# Mutating a minibinder against a Streptomyces HNH protein

The starting design was a 63-residue, four-helix minibinder set against an HNH endonuclease signature motif containing protein from Streptomyces.

Target sequence, possibly a single domain: MERWQQHLSPQPDGCIHWTGCTEPYGYGAFSQGGKQRPAHRVAYEMFVGPIPDGAHIDHVCHNRDLTCQGGNTCMHRRCVNPEHLEPVTILENLRRSPLVPYGAPPREACPQGHALTEDNTYIHPSDGTRKCRKCIRDRHRAAYAPKPPKPPRDTCHRGHPLSGENVYHHAGRRACRECRRINARERYWRSRQ

Starting binder: GLSPYEKAKKYYNKLAKAKSLEEAIDILEEMMEDSKDIEEDEIVYDEIKDLFRRAGNYKFFFF

The two are predicted to dock like this:
Amino acid sequence: MERWQQHLSPQPDGCIHWTGCTEPYGYGAFSQGGKQRPAHRVAYEMFVGPIPDGAHIDHVCHNRDLTCQGGNTCMHRRCVNPEHLEPVTILENLRRSPLVPYGAPPREACPQGHALTEDNTYIHPSDGTRKCRKCIRDRHRAAYAPKPPKPPRDTCHRGHPLSGENVYHHAGRRACRECRRINARERYWRSRQ
Amino acid sequence: GLSPYEKAKKYYNKLAKAKSLEEAIDILEEMMEDSKDIEEDEIVYDEIKDLFRRAGNYKFFFF
């Protein structure tokens, strides 16, 4: 337990980031019984209970964060807070999809948590899929907003580059211009709904 | 064989073209049979979810 606790970094948003070793895809790694194991799976077993056979341990914090691009630099992959971990199977997760046309009730919210109200739901005419208008607007705003050039690989906590035109200096620290733009656009669009 | 990231790209491309839920299920079952164990399966699936998220494609809402 003490070896475990020295690798925990609580975050203001409630995540607990793993500060120990990481494997190449960005997940925390913890040595247990002479084997490296994914830290988030170990956390679930330690503090919640056994993982059902065939289940993934999904990061709810990643699913909720609209600005996260994912990938091996995603800090949610390092989250070991048991309250942010949910066992799921791939087929069970697919059955919950609001695009399951075979009798499943429609989801009331998109994967990003936006309510799928009549005002916020677009039905694609070619295949009948339901789409979240807010997610579409957020994607278009990000695509058409003035952006720095494509970032190099030194990145901020959201995975954006901390170099070139995307980096600016504030109070002697490097800051991510794209994160600032995303936050400002998000506040603007929220204020107009 | 293919790395987890390469598997994710392979199955993402198949899923993006899938025209029905049944076809998507078949593709995901192929992916699970292609995986060495549950831990690789999880990595591959998470990468697929992130690829759909980056594309803004919520066709199946895997993520």

All structures and binding changes here were computed from predicted interfaces, not measured.

Binder helix 3 made most of the contacts, running from target Pro38 and His56, past Tyr27 and Asp58, to the target loop around Gly70. Helix 2 rested on target Ile90, Leu91 and Leu94. Each variant was built on the best design so far, called the reference.

## E29D, E42D and F60M

In helix 3, binder Glu42 formed a salt bridge with target Arg41, hydrogen-bonded to His40 and the Ile57 backbone, and lay against His56. Binder Glu29 (helix 2) and Phe60 (helix 4) grazed target Leu91 and Leu94, respectively.

The variant was predicted to bind far less avidly than the reference. No reliable pose emerged. Aspartate may have been too short for Glu42's partners, though its effect was not isolated.

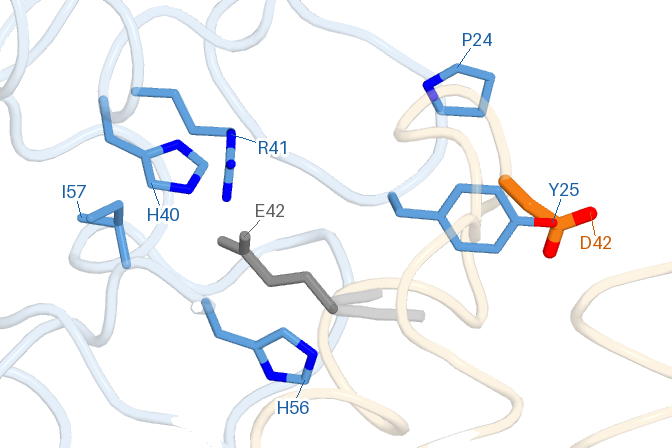
E42D overlaid on the earlier pose near target His40, Arg41 and His56, with the old side chain gray, the new one orange and target residues blue. These views use one predicted model apiece and draw its polar contacts as dashes; the text counts only contacts that most of the models share.

## D46N

Binder Asp46, in helix 3, leaned on and hydrogen-bonded to target Tyr27, close to target Asp58.

The predicted binding outlook was positive, and this became the reference. Asn46 kept the hydrogen bond, and the pose shifted to bring binder Tyr5 and Glu47 onto target Tyr25. The neutral amide probably relieved repulsion between the two carboxylates.

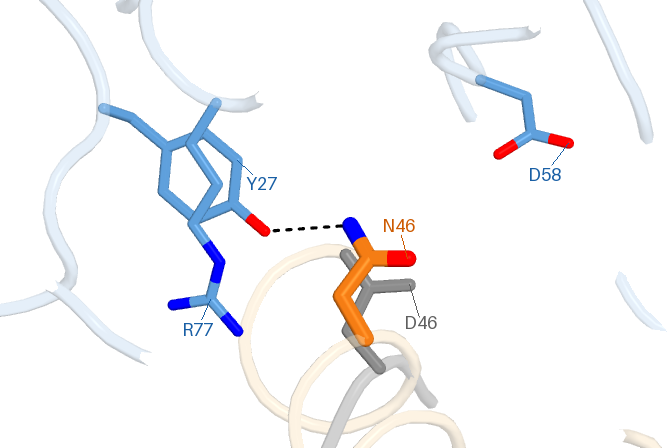
D46N beside target Tyr27, Asp58 and Arg77.

## E47I and Y58W

Binder Glu47 (helix 3) touched target Tyr25 and paired with Arg77, while binder Tyr58 (helix 4) rested on target Pro111.

The mutations left a much weaker predicted binder. In the shifted pose, Ile47 retained the Tyr25 contact but lost the salt bridge, and Trp58 found no lasting partner. Hydrogen bonds to target His62 also disappeared. Either mutation could have been responsible.

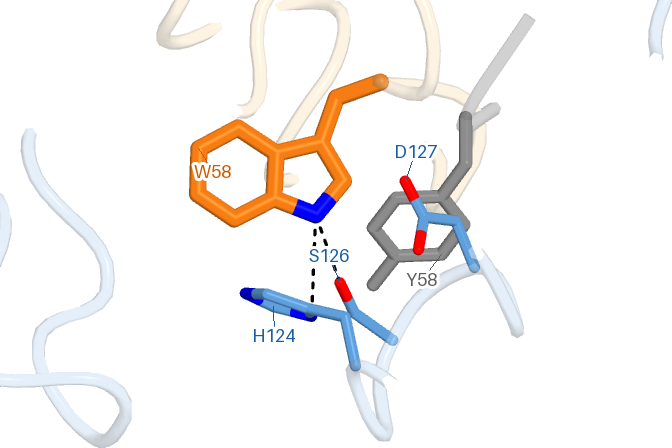
Y58W near target His124, Ser126 and Asp127, with the old binder overlaid on the new pose.

## S20M and Y45N

Binder Ser20, in a loop, had no consistent contact. Binder Tyr45 (helix 3) lay against target His56, Ile90 and Asn93, hydrogen-bonding to the last.

The computed affinity declined. The pose moved, Met20 brushed target Pro111, and Asn45 retained only His56. A polar amide may have suited the surface around Ile90 poorly.

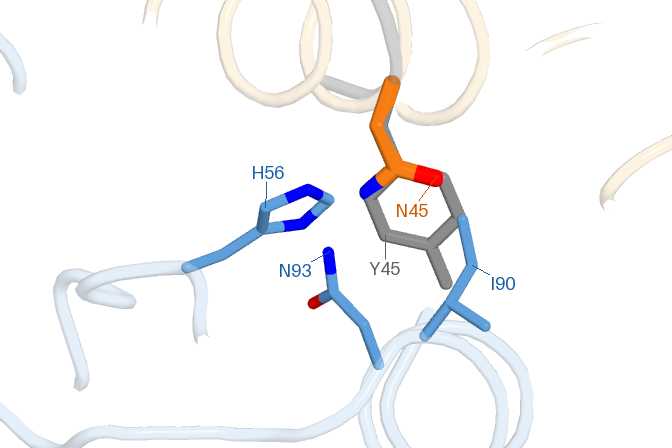
Y45N near target His56, Ile90 and Asn93, with the old binder overlaid on the new pose.

## D50Q and F63Y

Binder Asp50 (helix 3) paired with target Arg77, touched Gly70, and hydrogen-bonded to His62 and the Gly71 backbone. The binder's terminal Phe63 skimmed target Ser97.

This variant was expected to bind less avidly than the reference. Gln50 bonded to the target Gln69 backbone but gave up His62 and Arg77, while Tyr63 met target Asn63. Removing the charge plausibly unsettled the polar network, as binder Arg53 and Arg54 also lost hydrogen bonds.

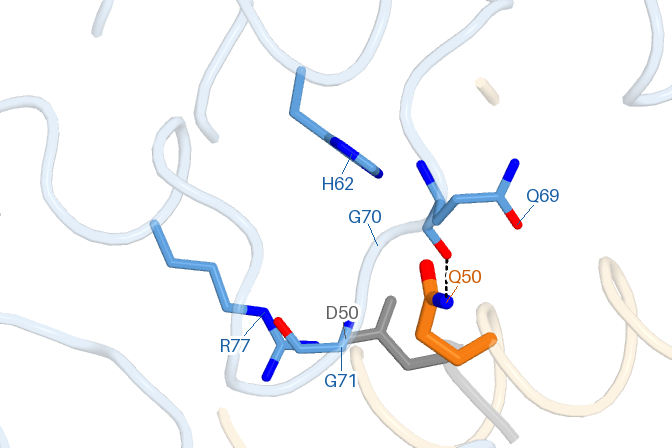
D50Q among target His62, Gln69, Gly70, Gly71 and Arg77.

## D41Q and Y45A

In helix 3, binder Asp41 hydrogen-bonded to target His56, and binder Tyr45 covered target His56, Ile90 and Asn93.

The modelled outlook was positive, and both mutations joined D46N in the reference. Gln41 kept the His56 bond, and Ala45 touched only Ile90. The binder resettled, placing its Leu21 and Leu28 on target Leu91 and its Met31 on target Ile90. Removing the bulky ring may have helped helix 2 seat itself, although Gln41 could share the credit.

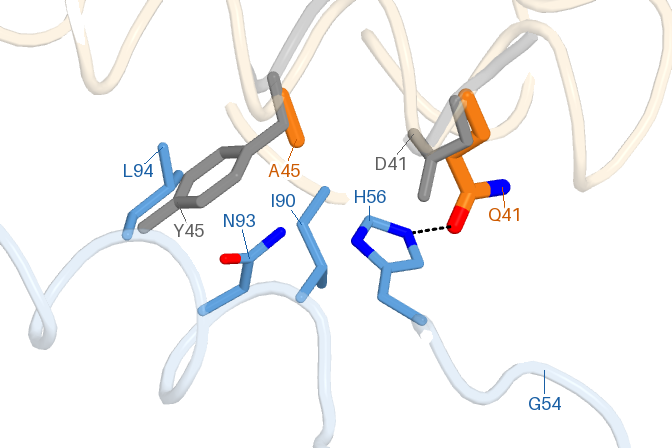
Y45A and D41Q near target His56, Ile90 and Asn93.

## A55N

Binder Ala55, in helix 3, had no persistent target contact.

The mutation left an about equally good predicted binder and was not kept. Asn55 also found no partner, which probably explained the tolerance.

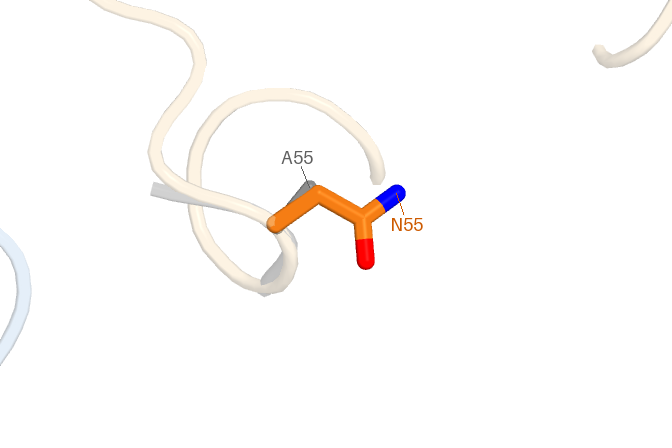
A55N, with the old binder overlaid on the new pose and no target residue close enough to draw.

## P4L, E47K and F63I

Binder Pro4 (helix 1) touched target Tyr25 and Glu186. Binder Glu47 contacted target Tyr25 and Arg77, and binder Phe63 grazed target Arg95 and Tyr102.

Predicted affinity fell sharply. Leu4 stayed on Tyr25 and Ile63 near Arg95, but the pose shifted and binder Tyr5 lost packing. Lys47 hydrogen-bonded to target Asn72 in place of the salt bridge. Reversing the charge facing Arg77 was a likely, though unisolated, cause.

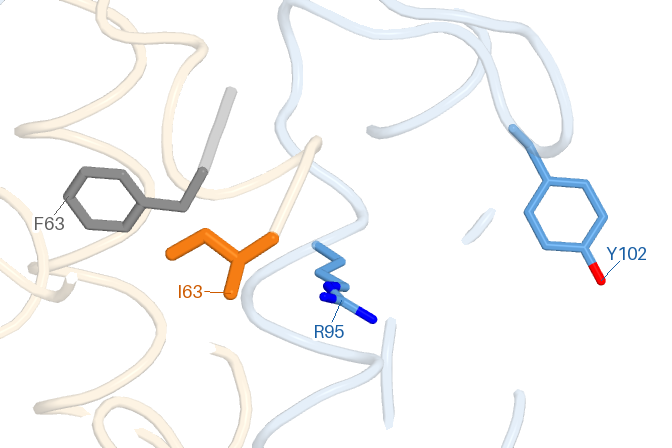
F63I near target Arg95 and Tyr102.

## L15K, Q41N and F61W

Binder Leu15 (helix 1) brushed target Leu94, and binder Gln41 bonded to target His56. Binder Phe61 (helix 4) lay on target Leu94, Arg95 and Ser97.

The variant was predicted to bind less avidly than the reference. Lys15 and Asn41 preserved the old contacts, whereas Trp61 moved to target Cys110 and Pro111. The larger ring may have disturbed helix 4, whose Tyr58 and Phe60 lost contacts.

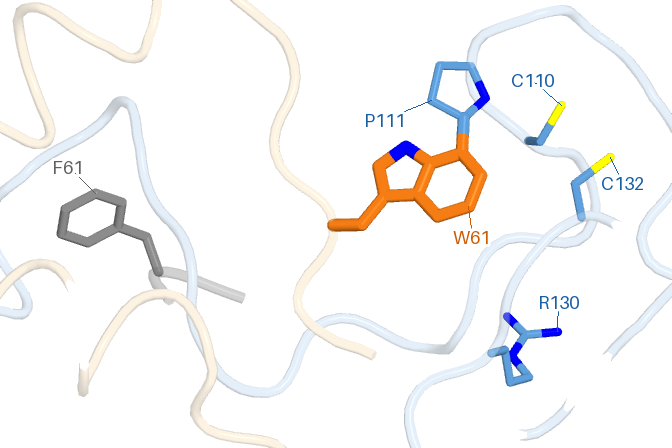
F61W near target Cys110, Pro111 and Arg130, with the old binder overlaid on the new pose.

## E42N, R53Y and F62L

Binder Glu42 held its network around target Arg41. Binder Arg53 (helix 3) bonded to the target backbone at His62 and Cys68, and binder Phe62 (helix 4) touched target Pro106.

The computed outlook was strongly negative. No dependable pose was available to inspect, but removing two charged anchors from helix 3 could account for the loss.

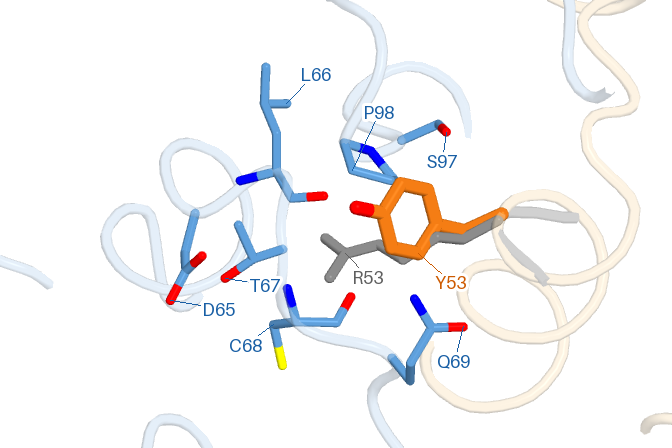
R53Y overlaid on the earlier pose near target Asp65, Cys68 and Ser97.

## L28A, L51E and F62P

Binder Leu28 (helix 2) nestled against target Ile90, Leu91 and Leu94. Binder Leu51 (helix 3) skimmed target His157, and binder Phe62 met target Pro106.

These mutations left a weaker predicted binder. Ala28 reached only Leu91, and neither Glu51 nor Pro62 held a contact. Reduced hydrophobic burial probably mattered, and proline may also have frayed helix 4.

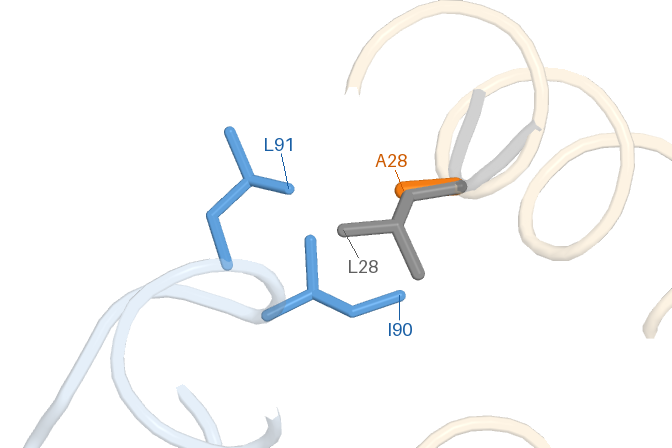
L28A beside target Ile90 and Leu91, with the old binder overlaid on the new pose.

## I38L, E42Y and F63G

Binder Ile38 (helix 3) touched target Arg41 and Gly54, near the salt bridge made by binder Glu42. Binder Phe63 lightly met target Arg95 and Tyr102.

Modelled affinity dropped steeply. In an altered pose, Leu38 lay on target Gly54 and His56, and Gly63 had no partner. Tyr42 contacted target Tyr27, His40 and His56 through His59, but that broad footprint apparently could not replace the charge pairing with Arg41.

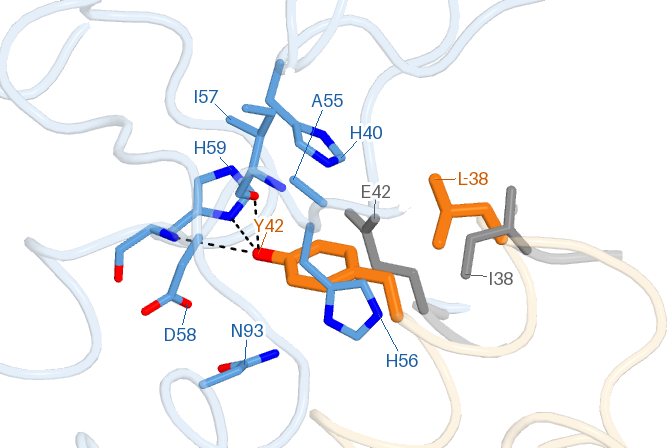
E42Y and I38L near target His40, His56, Ile57 and His59.

## E42L and F61K

Binder Glu42 linked target His40, Arg41 and Ile57, while binder Phe61 rested on target Leu94, Arg95 and Ser97.

The variant was expected to bind far less avidly than the reference. It could not be placed with confidence. Leucine's side chain can make none of glutamate's polar bonds, a plausible cause, though losing the Phe61 ring may have contributed.

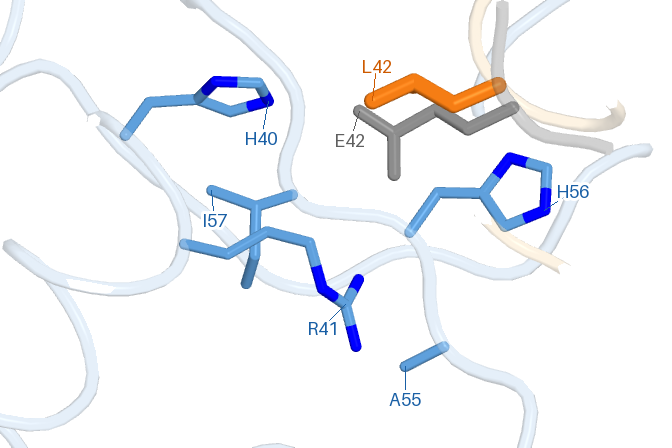
E42L near target His40, Arg41, His56 and Ile57.

## L21K, M32Q and E39D

Binder Leu21 and Met32 (helix 2) touched target Leu91 and Ile90, respectively. Binder Glu39 (helix 3) lay on target Pro38.

The predicted outlook was positive, and all three mutations entered the reference. Asp39 kept Pro38 and added a salt bridge to target Arg41, while Gln32 stayed on Ile90. The new bridge may have outweighed placing Lys21 near the like-charged target Arg95, but no mutation was tested alone.

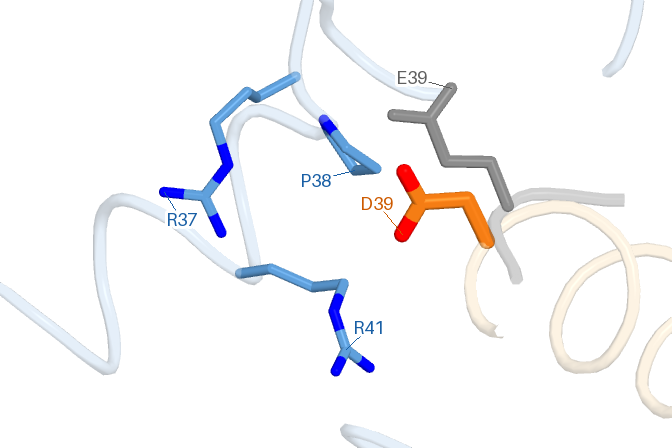
E39D beside target Arg37, Pro38 and Arg41.

## Q41S and A45Y

Binder Gln41 hydrogen-bonded to target His56, and binder Ala45 sat against target Ile90.

The pair left a weaker predicted binder. Ser41 kept the bond and Tyr45 touched both target residues, but the pose shifted and binder Leu28 left target Ile90, Leu91 and Leu94. This again suggested that a ring at binder position 45 hindered the seating of helix 2.

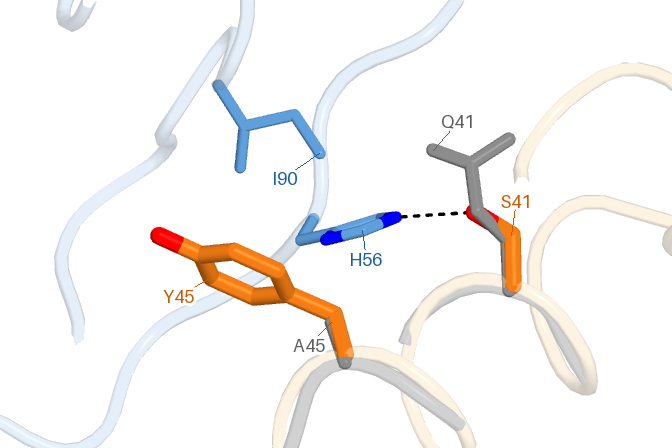
A45Y and Q41S near target His56 and Ile90, with the old binder overlaid on the new pose.

## E42T

Binder Glu42 still engaged target His40, Arg41, His56 and the Ile57 backbone.

Computed affinity declined greatly. Thr42 touched only His56, forfeiting the salt bridge and hydrogen bonds. This single mutation isolated the position's importance and, together with the other replacements, suggested that both charge and reach mattered.

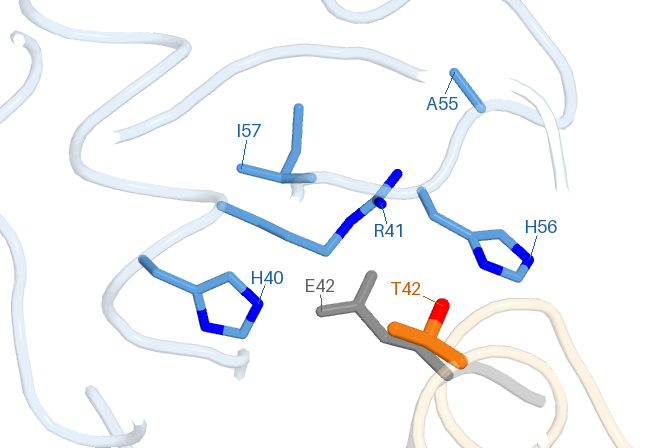
E42T near target His40, Arg41, His56 and Ile57.

## R54A

Binder Arg54, in helix 3, hydrogen-bonded to the backbone of target Gln69.

The variant was predicted to bind less avidly than the reference. Ala54 made no lasting contact, and binder Phe61 slipped off target Pro98. Reaching the Gln69 loop probably required a long hydrogen-bond donor.

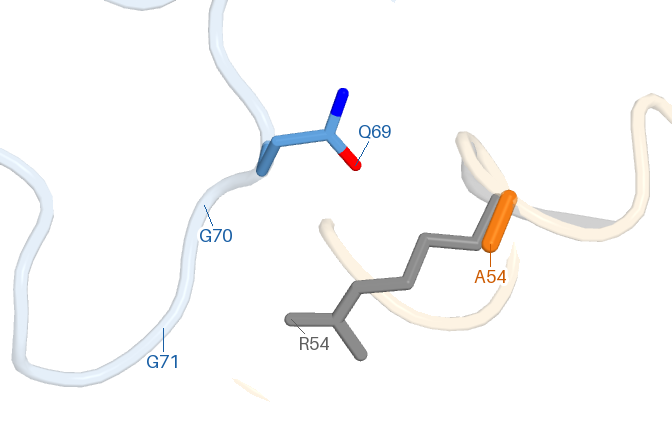
R54A beside target Gln69, Gly70 and Gly71.

## The final design

The best design carried L21K, M32Q, E39D, D41Q, Y45A and D46N. It was predicted to bind far better than the start, with a confidently modelled interface.

Final sequence: GLSPYEKAKKYYNKLAKAKSKEEAIDILEEMQEDSKDIDEQEIVANEIKDLFRRAGNYKFFFF

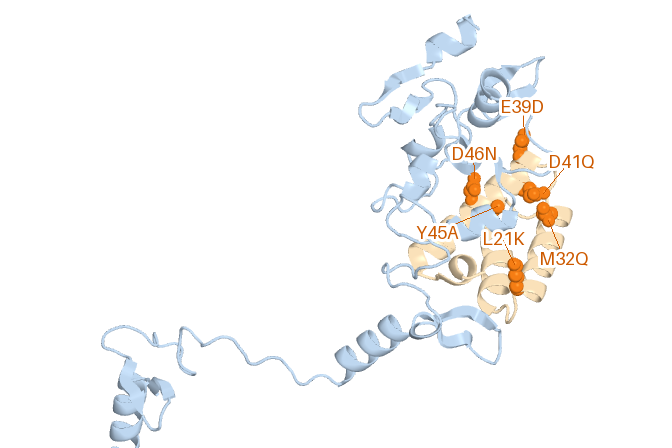
The final complex, with the target pale blue, the binder pale orange and side chains changed from the start as orange spheres.

## What this target wants

The predictions favored a polar helix 3 anchored by binder Glu42, whose long acidic side chain reached target His40, Arg41 and Ile57. Every variant replacing it fared far worse. Single mutations also supported neutral binder Asn46 near target Asp58, and binder Arg54 against the target Gln69 backbone.

Combined mutations gave less certain guidance. They favored acidic binder residues at 47 and 50 facing target Arg77, aspartate at 39 facing target Arg41, glutamine at 41 beside target His56, and arginine at 53 for backbone hydrogen bonds. Against the target's Ile90, Leu91 and Leu94 patch, they favored binder Leu28 together with a small, nonpolar Ala45.

The predictions argued against shortening or neutralizing binder Glu42, placing an acid beside target Asp58, removing the acids facing target Arg77, and putting a bulky ring at binder position 45.